The target is UPF0058 protein MJ1205, from Methanococcales.

Target sequence: MHKDELIQLHQLLIYLRKYIEKKYNCDNNEFKEYDELNIYPHHIHRTKAEHIYTIFLLSSIIAKILSDNGKIPRSVSNLLRVSGEKIKKEIQRKRCKIKNTNT

Starting binder sequence: DEDDDEKIKAKLAAVVRNLKRFVDRIRNSDDDDDDYRRRLKSILRPLSPILRALADDDDDDVREVLRRAMRFFRRAIND

A model of the two together, with the target as the first chain:
Amino acid sequence: MHKDELIQLHQLLIYLRKYIEKKYNCDNNEFKEYDELNIYPHHIHRTKAEHIYTIFLLSSIIAKILSDNGKIPRSVSNLLRVSGEKIKKEIQRKRCKIKNTNT
Amino acid sequence: DEDDDEKIKAKLAAVVRNLKRFVDRIRNSDDDDDDYRRRLKSILRPLSPILRALADDDDDDVREVLRRAMRFFRRAIND
């Protein structure tokens, strides 16, 4: 099942986040945008698109921290963020389409 | 502390061990969502440099776990 594999990738990124937070002594503010979504790997009721968006966002933040520490190019983070924004727009468009139908 | 560090490493290893099913699903590629698969590959491709950067400066236990994850991701990307 694809959602189960998305959840496994999401879990990997959570543990990479924890590892990086400890290694670089990160503030919890670095991940505030991700945490505000309140979409975590154990939320199996969330849609595939919601999990994909959070994976892009979380990985973009991890890449930003590594870039700030000179470990990878900033373009890695930028690519992930752009990809995530495309998914976010698709989710929002579907929600707006439902509202217009009911009004 | 040191106990928290060992917990993080153990959970990383467990998740990486489960990635085999994920890679096998992507490689078998008969599934219904080409857009989903393409977007997953776009995540996995930039994750390889993230894992390599972390493995270069880490202890031996985490290095091996991260290198295994990199191998799985490279196989998924190159299907």
């Amino acid at each position: 099942m694809h959602k189960d594999e998305l959840i496994q990738l999401h879990q990997l990124l959570i543990y990479l986040r924890k590892y990086i937070e400890k290694k670089y002594n990160c503030d919890n503010n670095e991940f505030k945008e991700y945490d505000e979504l309140n979409i975590y790997p154990h939320h199996i009721h969330r849609t595939k698109a919601e999990h994909i968006y959070t994976i892009f966002l979380l990985s973009s933040i991890i890449a930003k921290i590594l870039s700030d520490n000179g470990k990878i190019p900033r373009s890695v983070s930028n690519l992930l963020r752009v990809s995530g924004e495309k998914i976010k727009k698709e989710i929002q468009r579907k929600r707006c389409k439902i509202k217009n139908t009911n009004t | 502390d040191e106990d928290d560090d060992e917990k993080i490493k153990a959970k990383l290893a467990a998740v990486v061990r489960n990635l085999k099913r994920f890679v096998d699903r992507i490689r078998n590629s008969d599934d219904d969502d080409d857009d989903y698969r393409r977007r997953l590959k776009s995540i996995l491709r930039p994750l390889s440099p993230i894992l390599r950067a972390l493995a270069d400066d880490d202890d031996d236990d985490v290095r091996e776990v991260l290198r295994r994850a990199m191998r799985f991701f490279r196989r998924a990307i190159n299907d």

All structures and binding outcomes here are computed predictions, not measurements.

## Mutant 1: D58N

Incorporating D58N is predicted to leave affinity about the same. In a binder loop, D58 packs against and hydrogen-bonds to target Y19, and forms a salt bridge with target K23. Neutral asparagine keeps the Y19 interactions but loses the bridge, which therefore seems dispensable. The starting binder remains the best design so far.

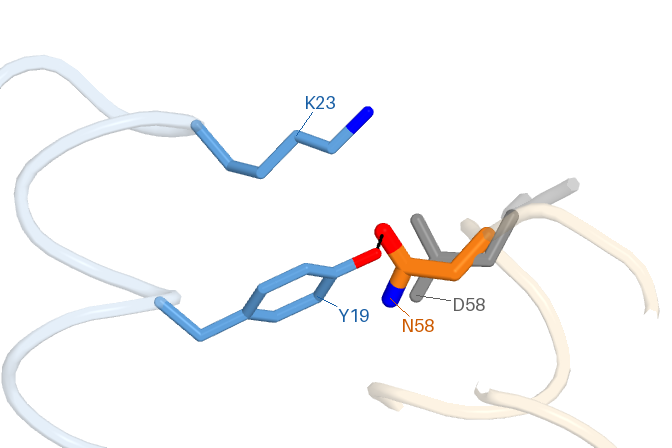
D58N near target Y19 and K23, with the old side chain gray, the new one orange and target residues blue. The close-ups each come from a single predicted structure, whose polar contacts are dashed; only those that persist from model to model count as bonds in the text.

## Mutant 2: L40M/S42F

The L40M/S42F variant is predicted to gain affinity for the target. On binder helix 2, L40 only grazes target L9, and S42 only grazes target F56. Now M40 packs against target M1, while F42 lies against target F56 and S83. Both plausibly bury more nonpolar surface, though their contributions cannot be separated. This becomes the best design so far.

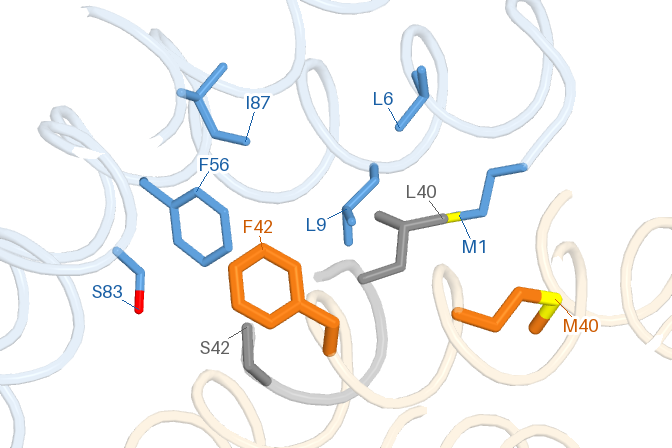
L40M/S42F with target M1, L9, F56 and S83.

## Mutant 3: L12R/V62T

Under L12R/V62T, predicted affinity drops sharply. Before the edits, L12 on binder helix 1 packs against target Y15 and L16, and V62 on helix 3 against target Y19. Afterward, the binder cannot be placed reliably, so there are no new contacts to read. Charged and polar groups probably suit this hydrophobic patch poorly, but either edit could be responsible. Neither is kept.

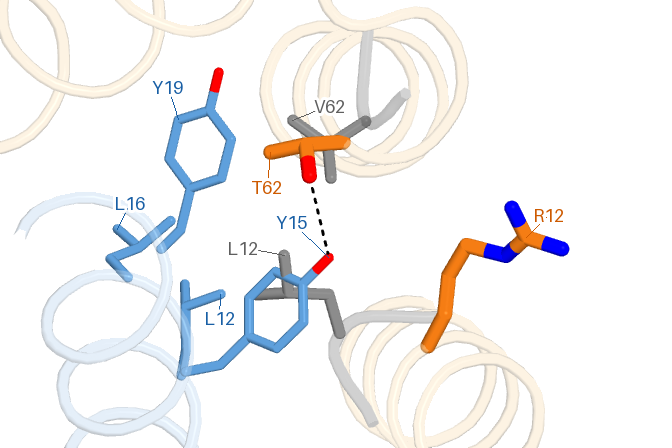
L12R/V62T near target Y15, L16 and Y19.

## Mutant 4: N18K/I50Y

Adding N18K/I50Y should make binding much weaker, according to the prediction. On binder helix 1, K18 still touches target Q8 but lacks the hydrogen bond N18 makes to it. On helix 2, I50 sits against target S59, I62, A63 and L66; tyrosine leaves A63 and reaches target L13 and L80. The bulky ring may disturb the fit, and the missing hydrogen bond may also matter. Both edits are dropped.

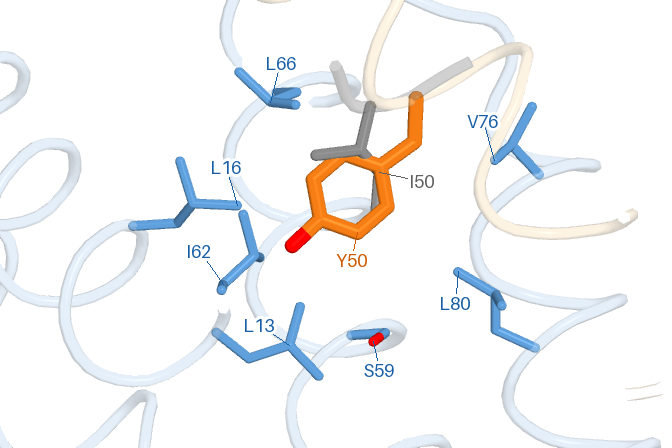
I50Y among target L13, S59, I62, L66 and L80.

## Mutant 5: F42L/L54I

Incorporating F42L/L54I is expected to reduce affinity. At binder position 42, leucine loses target S83 and only brushes target F56, suggesting that it is too small to replace the ring. Farther along helix 2, I54 meets target Y19, I20 and L66, as L54 does, although its different branching could contribute to the loss. The best design so far is unchanged.

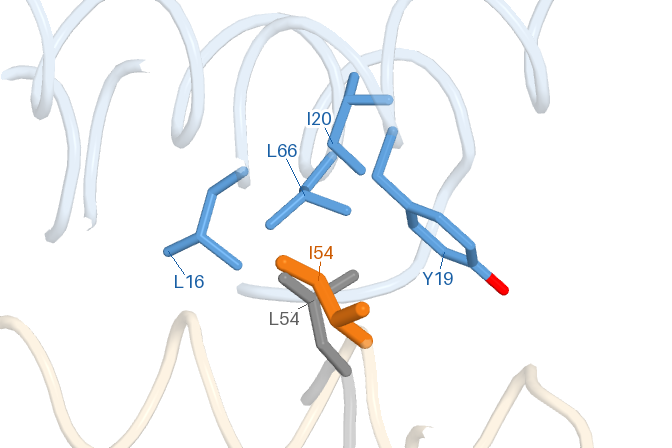
L54I facing target L16, Y19, I20 and L66.

## Mutant 6: L44I/L54V

The L44I/L54V variant is predicted to lose affinity for the target. On binder helix 2, L44 packs against target L9, whereas I44 finds no lasting partner. The shorter V54 still touches target Y19, I20 and L66. Both replacements branch next to the backbone, which may shorten their reach and suits a helix less well than leucine does. Both leucines stay.

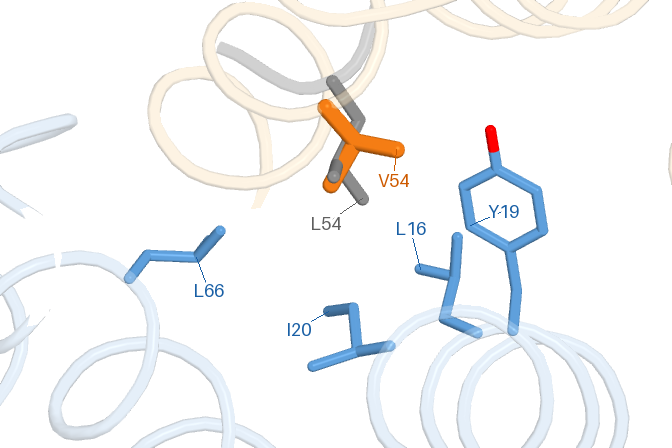
L54V facing target L16, Y19, I20 and L66.

## Mutant 7: K20E

Under K20E, predicted affinity rises substantially. Neither lysine nor glutamate at this position in binder helix 1 contacts the target consistently, and the only addition is that neighboring binder L19 packs against target Q8. The contacts do not explain so large a gain. The charge reversal might steady the binder's fold or complement the lysine-rich target from a distance. K20E joins the best design so far.

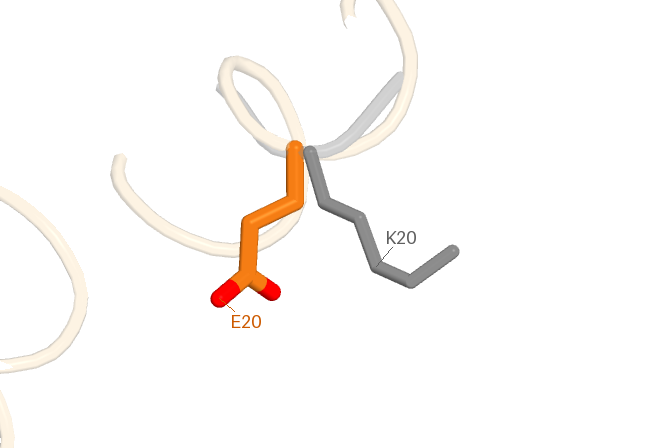
K20E, with no target residue close enough to be drawn.

## Mutant 8: I43L

Adding I43L is expected to make binding far weaker. On binder helix 2, I43 packs against target M1, I52 and F56. Leucine retains F56 but trades the others for target L9 and I55, while binder I50 shifts from target I62 to L66. These side chains are isomers, so this lone edit suggests that the site selects for shape as well as hydrophobicity. I43 stays.

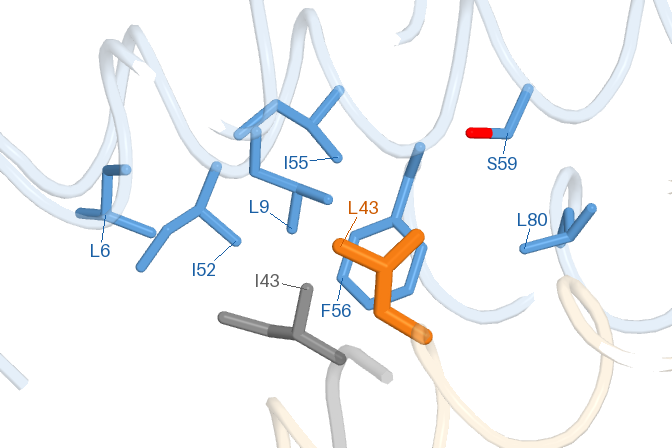
I43L among target L9, I52, I55 and F56.

## Mutant 9: F22M/D58A

Incorporating F22M/D58A is predicted to boost affinity. On binder helix 1, M22 packs against target D4, E5 and Q8, just as F22 does; a flexible chain may fit these polar residues better than a rigid ring. Binder D58 has no persistent contact by this stage, and A58 merely grazes target Y19. Elsewhere, binder I26 gains target E5, A53 gains target I72, and D57 makes a backbone hydrogen bond with target K23. Neither edit can take sole credit, and both enter the best design so far.

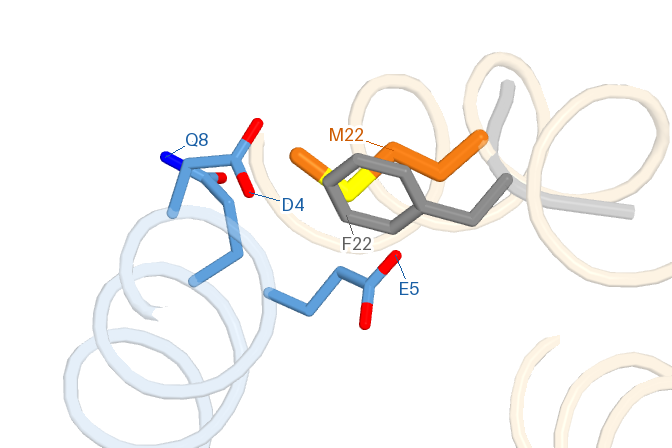
F22M beside target D4, E5 and Q8.

## Mutant 10: D4E/L54I

The D4E/L54I variant is expected to lose affinity. Near the start of binder helix 1, D4 forms a salt bridge with target K22, which the longer E4 scarcely touches. Binder I54 keeps target Y19, I20 and L66 but loses target L16, which L54 reaches in this background. Either loss could matter, and neither edit is kept.

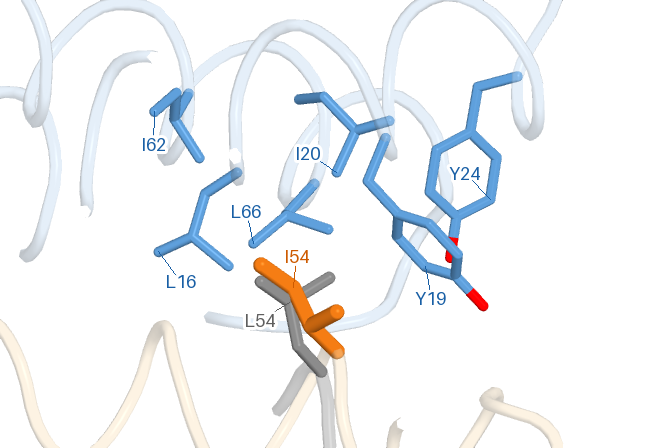
L54I among target L16, Y19, I20 and L66.

## Mutant 11: D4E/P49I

Under D4E/P49I, computed affinity moves downward. Binder E4 again fails to bridge to target K22. On binder helix 2, P49 packs against target I72 and V76, but isoleucine keeps only V76, and binder A53 also loses I72. Proline may shape the helix to meet this target loop, though D4E clouds that inference. The pair is set aside.

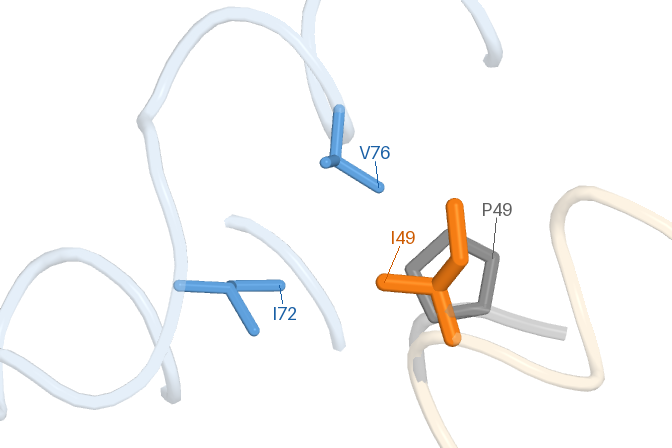
P49I near target I72 and V76.

## Mutant 12: Y36L/F42W

Adding Y36L/F42W should make no appreciable difference to predicted binding. On binder helix 2, L36 preserves the packing of Y36 against target M1 and H2, but has no hydroxyl to hydrogen-bond with target E5. Binder W42 retains target F56 and I87 while losing S83. A larger aromatic ring seems tolerated, unless the two edits offset each other. The best design so far stands.

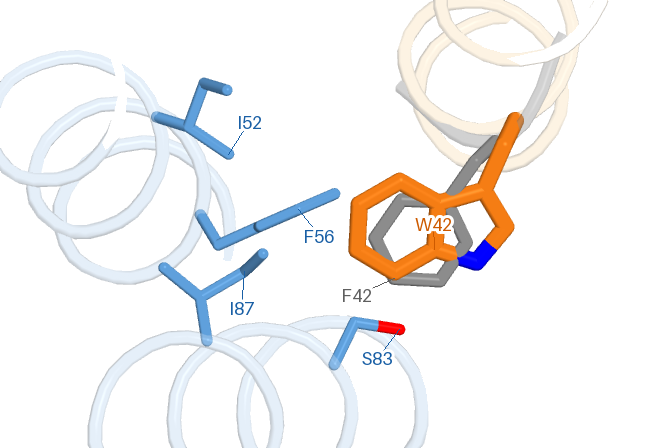
F42W with target I52, F56, S83 and I87.

## Mutant 13: D4E/D56K

Incorporating D4E/D56K is predicted to leave affinity essentially unaltered. This time binder E4 keeps the salt bridge to target K22 and packs against it too, so glutamate can serve here. At position 56 of binder helix 2, neither aspartate nor lysine engages the target steadily. Neither edit is carried forward.

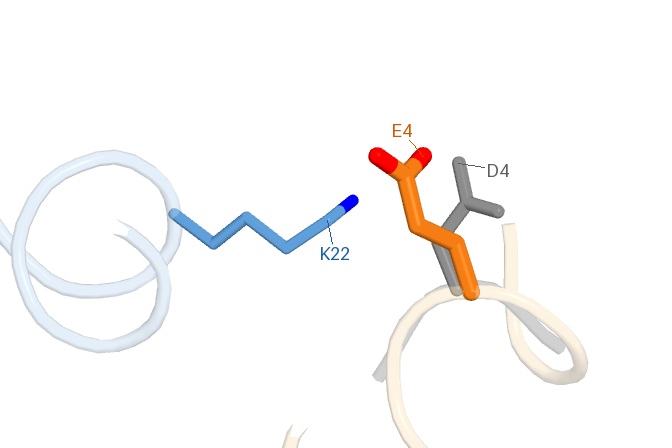
D4E beside target K22.

## Mutant 14: P46Q

The P46Q variant is predicted to lose affinity for the target. Glutamine packs against target L80, as proline does on binder helix 2, but other contacts shift. Binder Y36 loses target H2 and its hydrogen bond to target E5 while gaining target I52, and binder I43 loses target M1. Proline probably helps position this stretch of helix, and a polar amide may suit L80 less well. P46 stays.

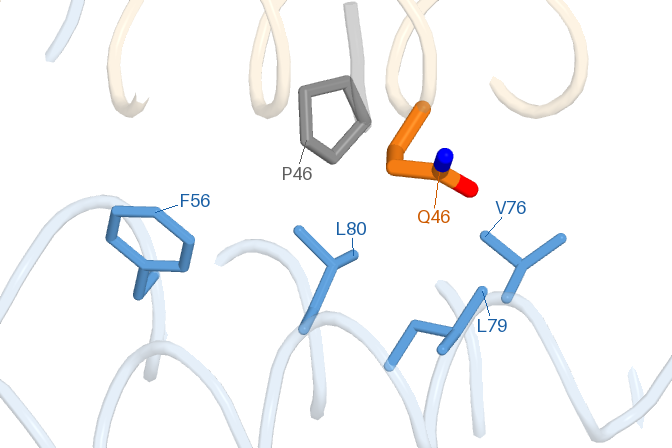
P46Q near target F56, V76, L79 and L80.

## Mutant 15: I50A

Under I50A, predicted affinity falls steeply. Binder I50 packs against target S59, I62 and A63, whereas alanine only brushes target L66 and I72. Binder L54 also loses target L16. A single methyl group likely leaves this largely hydrophobic site underfilled. Together with the tyrosine mutant, this suggests a preference for a medium-sized aliphatic side chain, and I50 stays.

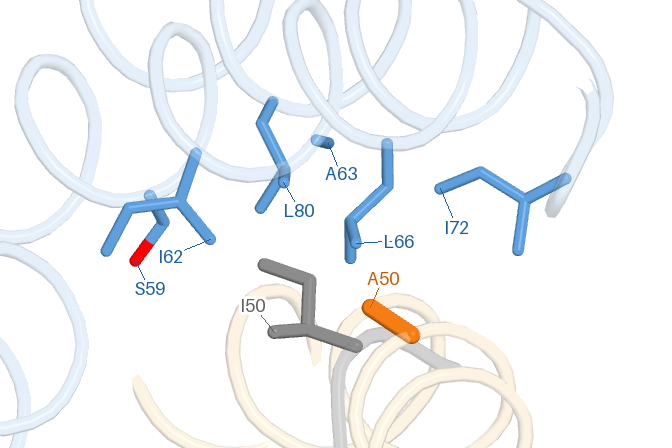
I50A among target S59, I62, A63, L66 and I72.

## Mutant 16: D4E/P46Q

Adding D4E/P46Q is expected to make binding weaker. Binder E4 gives up the salt bridge to target K22. Binder Q46 still meets target L80, but binder Y36 again loses target H2 and the hydrogen bond to target E5. Since P46Q is unfavorable alone, it may be enough to explain this result. Both edits are dropped.

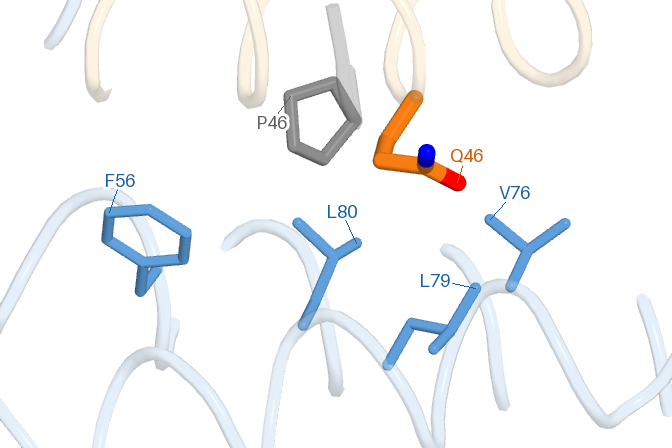
P46Q with target F56, V76, L79 and L80.

## What this target wants

The best design overall is mutant 9, which carries K20E/F22M/L40M/S42F/D58A. It has a confidently modelled interface and is predicted to bind far better than the starting binder.

Final binder sequence: DEDDDEKIKAKLAAVVRNLERMVDRIRNSDDDDDDYRRRMKFILRPLSPILRALADDADDDVREVLRRAMRFFRRAIND

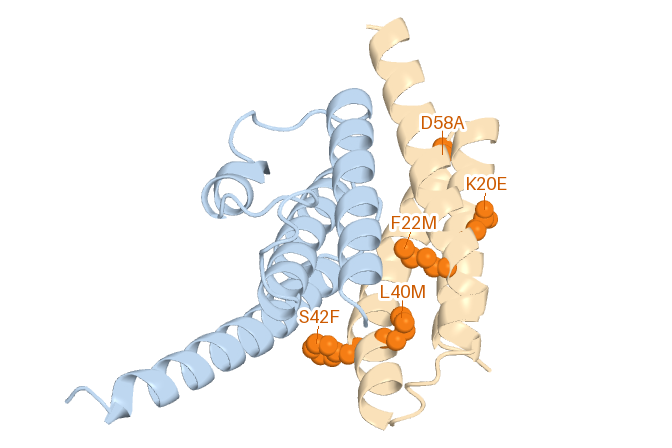
The final complex, with the target pale blue, the binder pale orange and side chains that differ from the start as orange spheres.

The predictions favor closely fitted nonpolar side chains along binder helix 2. The clearest cases are I43 against target I52 and F56, I50 against target S59, I62 and A63, and P46 against target L80. Paired edits also support an aromatic ring at binder position 42 against target F56, L44 against target L9, P49 against target I72 and V76, and L54 against target L16, Y19, I20 and L66.

On the binder's other helices, the predictions favor keeping L12 and V62 hydrophobic, against target Y15, L16 and Y19. Glutamate is strongly preferred to lysine at binder position 20 despite making no steady contact. M40, and the combination of M22 with A58, come from favorable paired edits. At the edge, an acidic binder residue 4 can pair with target K22, while the charge at binder position 58 appears unnecessary.

The predictions argue against putting charge into the hydrophobic patch, shrinking or greatly enlarging binder residue 50, and replacing the helix 2 prolines. They also warn against treating leucine and isoleucine as interchangeable, most clearly at binder position 43.